Target, DNA polymerase delta subunit 3 from Sauria (possibly a single domain): MEDELYLENIDEFVTDQNRIVTYKWLSYTLGVHVNQAKQMLYDYVERKRKENSGAQLHVTYLVAGNLTQNGHTCHKVAVVREDKLEAVKSKLTTVTSVHVYSIQKALLKDSGPLYNTDYDIIKTNLHNCSK

Starting binder, a 118-residue nanobody: QVQLQESGGGLVQPGGSLRLSCIASGRTSDLAEMGWFRQVPGKERTFVSGIFLRADIPYYVNSVKGRFTISRDRAKNTVYLQMNSLKPEDTAVYYCAARERYSNDYYWGQGTQVTVSS

Modelled complex:
Amino acid sequence: MEDELYLENIDEFVTDQNRIVTYKWLSYTLGVHVNQAKQMLYDYVERKRKENSGAQLHVTYLVAGNLTQNGHTCHKVAVVREDKLEAVKSKLTTVTSVHVYSIQKALLKDSGPLYNTDYDIIKTNLHNCSK
Amino acid sequence: QVQLQESGGGLVQPGGSLRLSCIASGRTSDLAEMGWFRQVPGKERTFVSGIFLRADIPYYVNSVKGRFTISRDRAKNTVYLQMNSLKPEDTAVYYCAARERYSNDYYWGQGTQVTVSS
């Protein structure tokens, strides 16, 4: 059943507990596969945007892909705010994955709060492309 | 494999209280959640309340919020449903249910009858 129970659970995490909800944390907490957790977050964002309450919700995305410069190709992974998503996608030669990474009421200025929720894999991959 | 055994059902007057218990045995370390469903004869089983075992996060169907409380004892692999302010419409067979991590399938107990009547 694509019922409203998991949407209610996410809503309590975000609004009542004021939590940064990442897809990894959700997968672990609910005992569901990570791809299910990604879909659940996507569904929640869509629901909240329809309810006219999306203005209180800030979303980050994981964007993965390849960047080819000067004959050198590297794999890049970045977590970006929703308002930066299209700009980051446009800089990649090939986008291989895009999905919701986290949702929260707070506007995140950097990735520090995401570290406190998850492990720090994203910044390591961004450094691998420096000269 | 998981076996579930319920207890605590009975007859109570409107406004009364009951506490249901469910003991899980077998391979319980892989459980993601436990909870309660209820069934009125001739109707489908419906969700009542659940608890996510990793985070101890309870959740409820709207019709029981504020009246029912789910909790658990980790050491005894037991989940409780405290039912307060009972109404005649709460009359049903209550089934304990458990779901393994990464599964959509539930294990079920045998059920315990709750009857709320004058």
């Amino acid at each position: 059943m694509e019922d409203e129970l998991y949407l209610e659970n996410i809503d309590e995490f975000v609004t009542d507990q004021n939590r940064i909800v990442t897809y990894k944390w959700l997968s672990y907490t609910l005992g569901v596969h990570v791809n299910q957790a990604k879909q659940m977050l996507y569904d929640y964002v869509e629901r909240k945007r329809k309810e006219n309450s999306g203005a209180q919700l800030h979303v980050t995305y994981l964007v993965a892909g390849n960047l080819t410069q000067n004959g050198h190709t590297c794999h890049k992974v970045a977590v970006v705010r929703e308002d930066k998503l299209e700009a980051v996608k446009s800089k990649l030669t090939t986008v291989t994955s895009v999905h919701v990474y986290s949702i929260q009421k707070a506007l995140l200025k950097d990735s520090g709060p995401l570290y406190n929720t998850d492990y720090d894999i994203i910044k390591t991959n961004l450094h691998n492309c420096s000269k | 494999q998981v076996q579930l055994q319920e207890s605590g059902g009975g007859l109570v007057q409107p406004g009364g209280s009951l506490r249901l218990s469910c003991i899980a045995s077998g391979r319980t370390s892989d459980l993601a959640e436990m909870g309660w469903f209820r069934q009125v004869p001739g109707k489908e089983r419906t969700f009542v309340s659940g608890i996510f075992l990793r985070a101890d996060i309870p959740y409820y169907v709207n019709s029981v919020k504020g009246r029912f409380t789910i909790s658990r004892d980790r050491a005894k692999n037991t989940v409780y449903l405290q039912m307060n302010s009972l109404k005649p419409e709460d009359t049903a067979v209550y089934y304990c249910a458990a779901r393994e991590r990464y599964s959509n399938d539930y294990y079920w107990g045998q059920g315990t009858q709750v009857t709320v009547s004058s």

The site on the target is mostly helical, taking in Leu5, Asn9, Phe13 and Tyr28 to Leu30, and continues into a loop at Gly31 to His33. The nanobody meets it mainly with CDR2 and CDR3. Residues are numbered sequentially along each chain, with no antibody scheme. All structures and binding effects here are model predictions, not experimental findings.

## Trial 1: F52Y

In the binder's CDR2, Phe52 rests against target Asn9 and Leu30. Carrying F52Y, the modelled complex appears more stable than the starting one, and this variant becomes the parent, the design that further swaps build on. Tyr52 keeps both contacts and hydrogen-bonds to Asn9, while binder Arg54 gains a bond to the target's Tyr28 backbone. The added hydroxyl probably suits Asn9's polar amide.

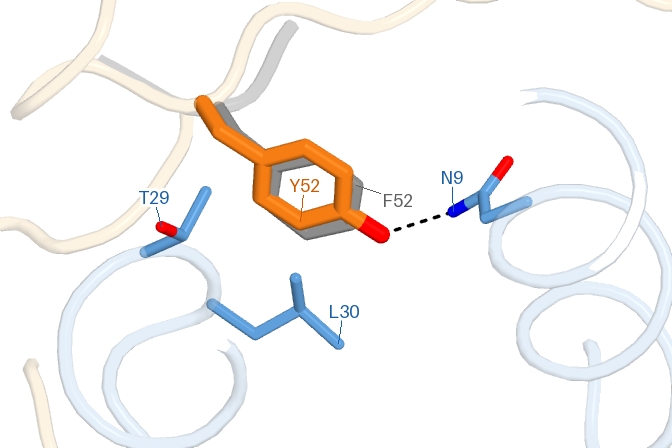
F52Y near target Asn9, Thr29 and Leu30, with the old side chain gray, the new one orange and target residues blue. Dashes in these pictures mark polar contacts in a single prediction; a bond that most other predictions lack is treated as absent in the text.

## Trial 2: A32D

Ala32, in CDR1, only grazes target Leu30 and Gly31. Against the parent, A32D loses heavily on predicted affinity, and no reliable binding arrangement emerges. A carboxylate may be hard to accommodate beside a leucine and backbone carbonyls.

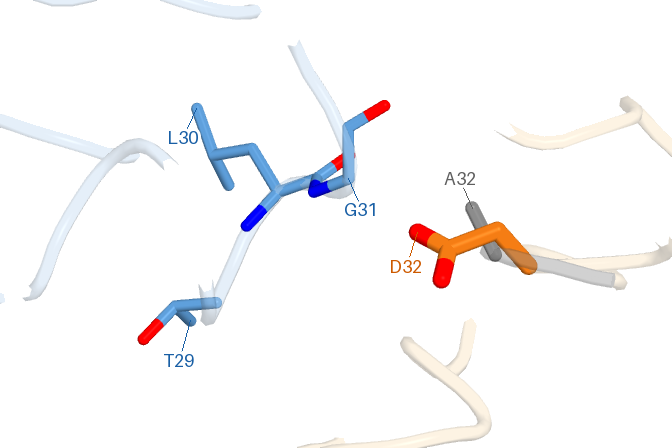
A32D beside target Thr29, Leu30 and Gly31.

## Trial 3: R54Y

CDR2's Arg54 lies against target Tyr28 and hydrogen-bonds to its backbone. R54Y is predicted to leave binding about on par, so the parent stays. Tyr54 gives up the bond but touches both Tyr28 and Thr29. Among other small shifts, binder Tyr102 gains a backbone bond to target His33. Gains and losses may simply cancel.

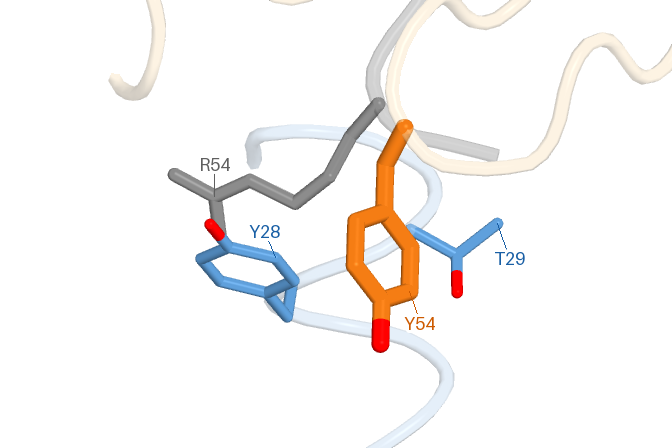
R54Y with target Tyr28 and Thr29.

## Trial 4: R99D

Arg99, in CDR3, hydrogen-bonds to the backbone of target Leu30 and Gly31. The computed outcome of R99D is a severely destabilized complex, with no dependable placement of the binder. Carbonyls at a helix end typically welcome hydrogen-bond donors, and the short, negative aspartate presumably cannot serve them.

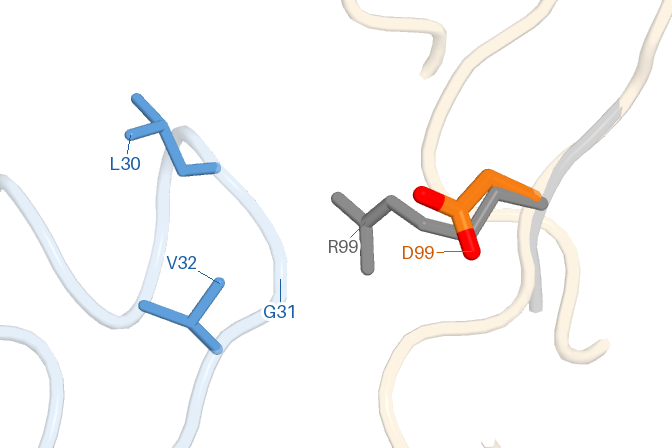
R99D, laid onto the parent's pose, near target Leu30, Gly31 and Val32.

## Trial 5: Y102S

CDR3's Tyr102 lies along target Gly31, Val32 and His33, bonding backbone to backbone with Gly31. In this binder, Y102S reduces predicted binding. Ser102 makes no lasting contact, and binder Tyr52 stops packing against target Asn9. Serine has the same backbone atoms, so the ring probably helps hold them in place.

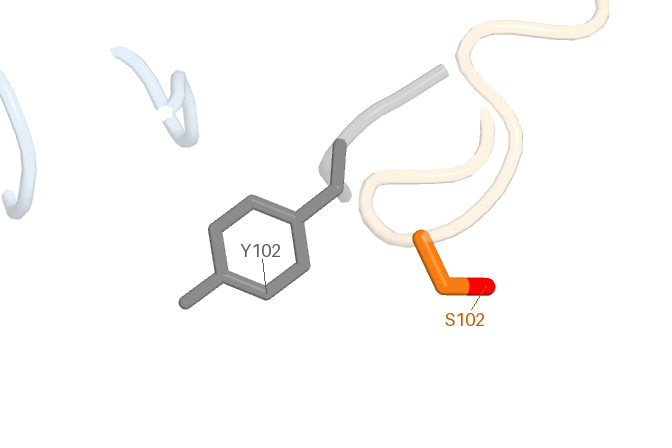
Y102S, with the old binder laid onto the new pose and no target residue near enough to draw.

## Trial 6: R101L/N104S

In the parent's CDR3, Arg101 leans on target Gly31 and Asn104 brushes Gln36. With R101L/N104S, the modelled complex appears more stable, and the pair is carried forward. Yet Leu101 only skims Gly31, and Ser104 has no consistent partner. The contacts don't explain the gain, and neither swap can be credited alone.

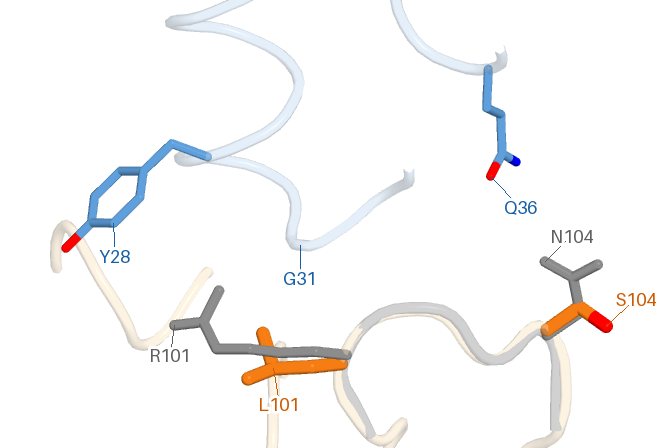
R101L/N104S with target Tyr28, Gly31 and Gln36.

## Trial 7: R54N

Binder Arg54 still touches target Tyr28 and bonds to its backbone. The R54N variant roughly ties on predicted affinity and is not kept. Asn54 preserves both interactions, and a few contacts appear elsewhere, including binder Ala55 against target Thr29. Arginine's length and charge seem dispensable here.

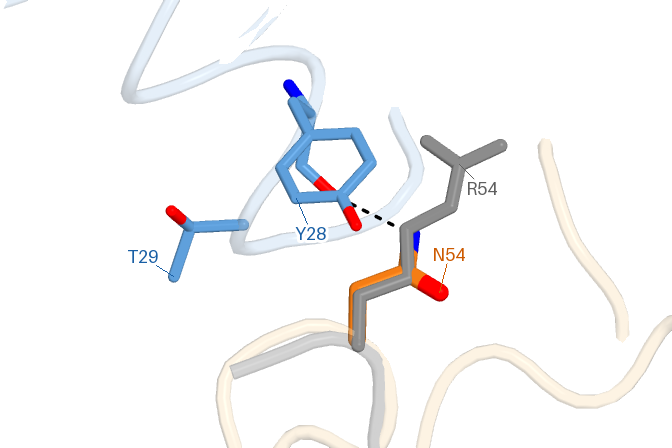
R54N by target Tyr28 and Thr29, with the old binder laid onto the new pose.

## Trial 8: R54M

R54M replaces the same arginine, Tyr28's partner, with a flexible, nonpolar side chain. This is expected to make the binder inferior to the parent. Met54 still touches target Tyr28 and bonds to it through its own backbone. Methionine lacks the polar group that arginine, asparagine and tyrosine share, which may matter, though the contacts give no clear explanation.

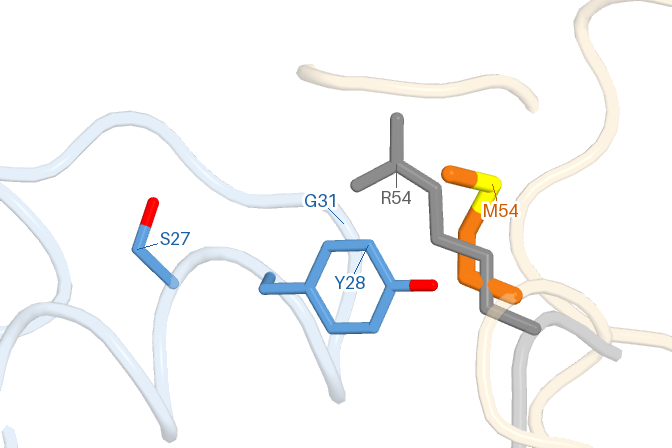
R54M near target Ser27, Tyr28 and Gly31.

## Trial 9: Y59F/Y106W

CDR2's Tyr59 sits against target Asn9, while CDR3's Tyr106 just reaches Glu2. The predicted outcome of Y59F/Y106W is an essentially unchanged complex, so both tyrosines stay. Phe59 touches Glu8 as well as Asn9, and Trp106 remains marginal. Unless the swaps offset each other, neither hydroxyl seems important.

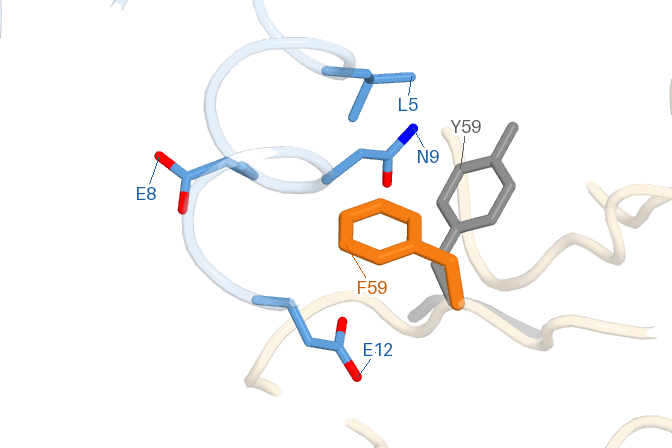
Y59F with target Leu5, Glu8, Asn9 and Glu12.

## Trial 10: R99Q/Y106M

This pair replaces binder Arg99, which bonds to the target's Leu30 and Gly31 backbone, and Tyr106, at the fringe near Glu2. R99Q/Y106M sharply reduces predicted binding and yields no trustworthy structure of the complex. Given R99D, losing the arginine is the likelier cause, although Y106M may contribute.

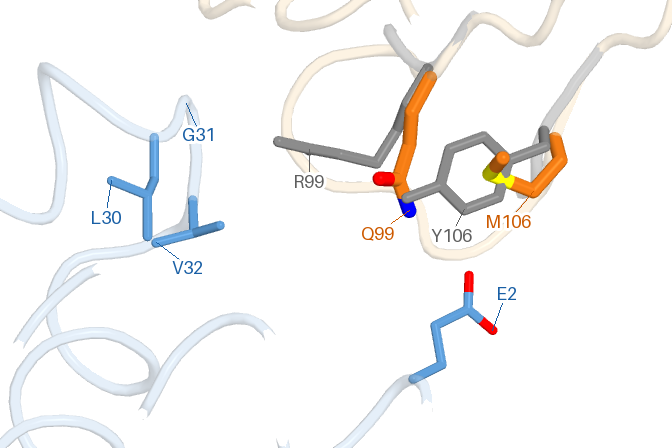
R99Q/Y106M, laid onto the parent's pose, near target Glu2, Leu30, Gly31 and Val32.

## Trial 11: L101F

Binder Leu101 makes only glancing contact with target Gly31. Carrying L101F, the modelled complex appears less stable than the parent's. Phe101 actually sits more fully against Gly31, so extra contact is no guarantee of improvement. A rigid ring may fit this part of CDR3 awkwardly.

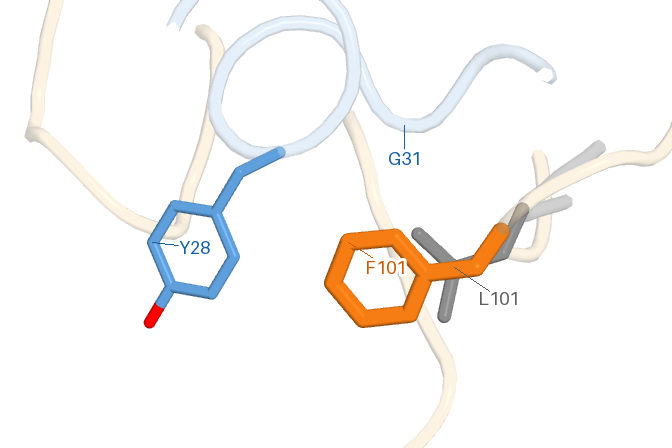
L101F beside target Tyr28 and Gly31.

## Trial 12: R54H/R99K

Both binder arginines bond to target backbone, Arg54 at Tyr28 and Arg99 at Leu30 and Gly31. The R54H/R99K variant loses badly on predicted affinity, and its position on the target is uncertain. Lysine keeps the charge but lacks arginine's broad, flat array of donors. That is a plausible cause, though histidine's share cannot be separated.

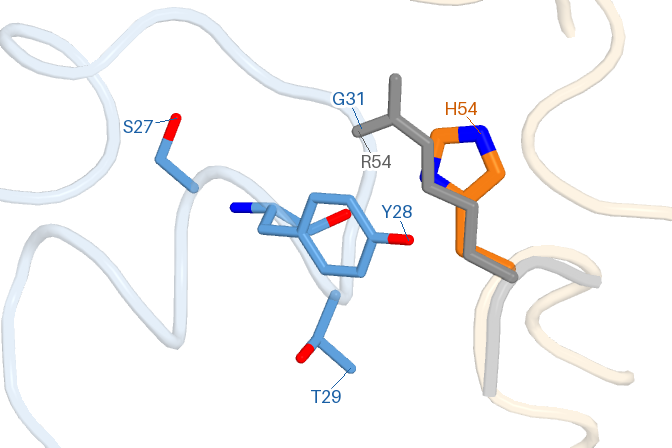
R54H, laid onto the parent's pose, near target Ser27, Tyr28, Thr29 and Gly31.

## Trial 13: L101Y

L101Y puts another aromatic where binder Leu101 grazes target Gly31. The swap is predicted to make the binder far inferior to the parent. Like phenylalanine, Tyr101 presses against Gly31. The two results suggest that rings are unwelcome here, but the contacts don't show why the hydroxyl adds to the cost.

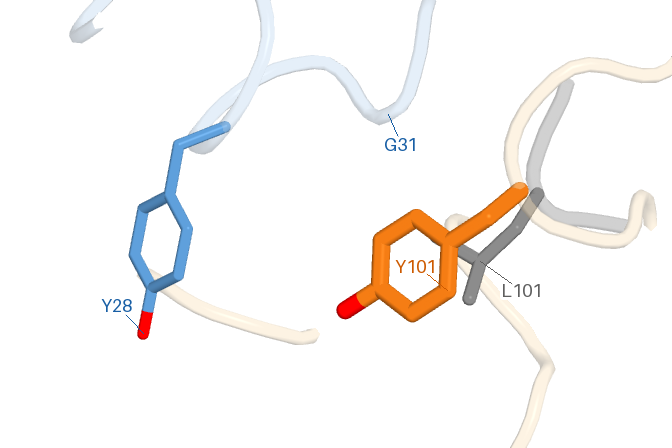
L101Y beside target Tyr28 and Gly31.

## Trial 14: Y59G

Y59G removes the binder side chain at position 59, which rests on target Asn9. The computed outcome is a more stable complex, making this the new parent. Gly59 scarcely reaches target Glu4 and Leu5, and the binder shifts. Its Glu33 now meets Leu5, and framework Phe47 moves from Leu5 to Glu2 and Glu4. Binder Tyr52 loses its bond to Asn9, and Ile57 leaves target Trp25. Removing the ring probably lets the nanobody settle more comfortably against the helix.

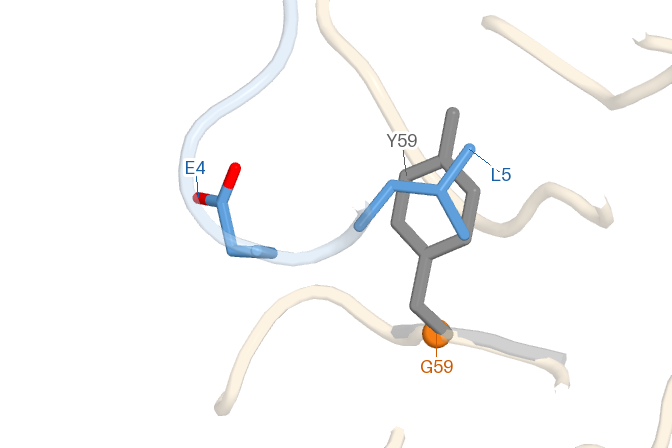
Y59G near target Glu4 and Leu5, with the old binder laid onto the new pose.

## Trial 15: R54Y/A55S

In the shifted parent, Arg54 bonds to the target's Tyr28 backbone and touches Tyr28 and Thr29, while its neighbor Ala55 sits against target Phe13. R54Y/A55S greatly reduces predicted binding, leaving no convincing arrangement. R54Y was tolerated earlier, so suspicion falls on a polar serine facing Phe13. However, the new pose may also depend more on Arg54.

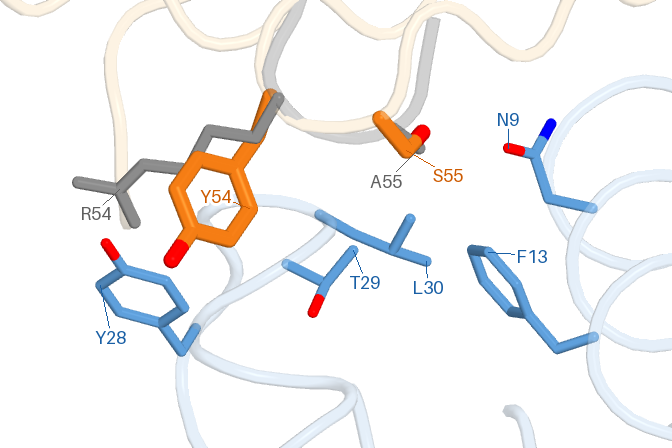
R54Y/A55S, laid onto the parent's pose, near target Asn9, Phe13, Tyr28, Thr29 and Leu30.

## What the target wants

The best design comes from trial 14 and carries F52Y/Y59G/R101L/N104S. It is predicted to bind far better than the start, with a confidently modelled interface.

Final sequence: QVQLQESGGGLVQPGGSLRLSCIASGRTSDLAEMGWFRQVPGKERTFVSGIYLRADIPGYVNSVKGRFTISRDRAKNTVYLQMNSLKPEDTAVYYCAARELYSSDYYWGQGTQVTVSS

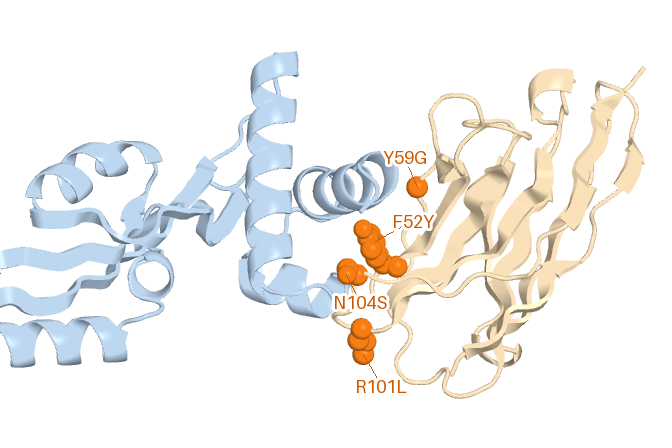
The final complex, with the target pale blue, the binder pale orange and the changed side chains as orange spheres.

The predictions favor a binder that grips the target's backbone where helix turns into loop. Binder Arg99 bonds to Leu30 and Gly31, and every variant lacking it fares far worse. Tyr102 lines Gly31 to His33, where serine is a poor substitute.

Along the helices, they favor tyrosine at binder position 52, finally nestled against target Leu5, Tyr6, Asn9 and Leu30. Ala55 and Ile57 give target Phe13 nonpolar partners, and Ile57 also bonds to Asn9 through its backbone. Position 54, facing Tyr28, accepts arginine, asparagine or tyrosine, at least before the shift. At 59, glycine does better than tyrosine, apparently by making room.

The predictions argue against aspartate at binder position 32, methionine at 54, aromatic rings in place of Leu101 and, more tentatively, serine at 55.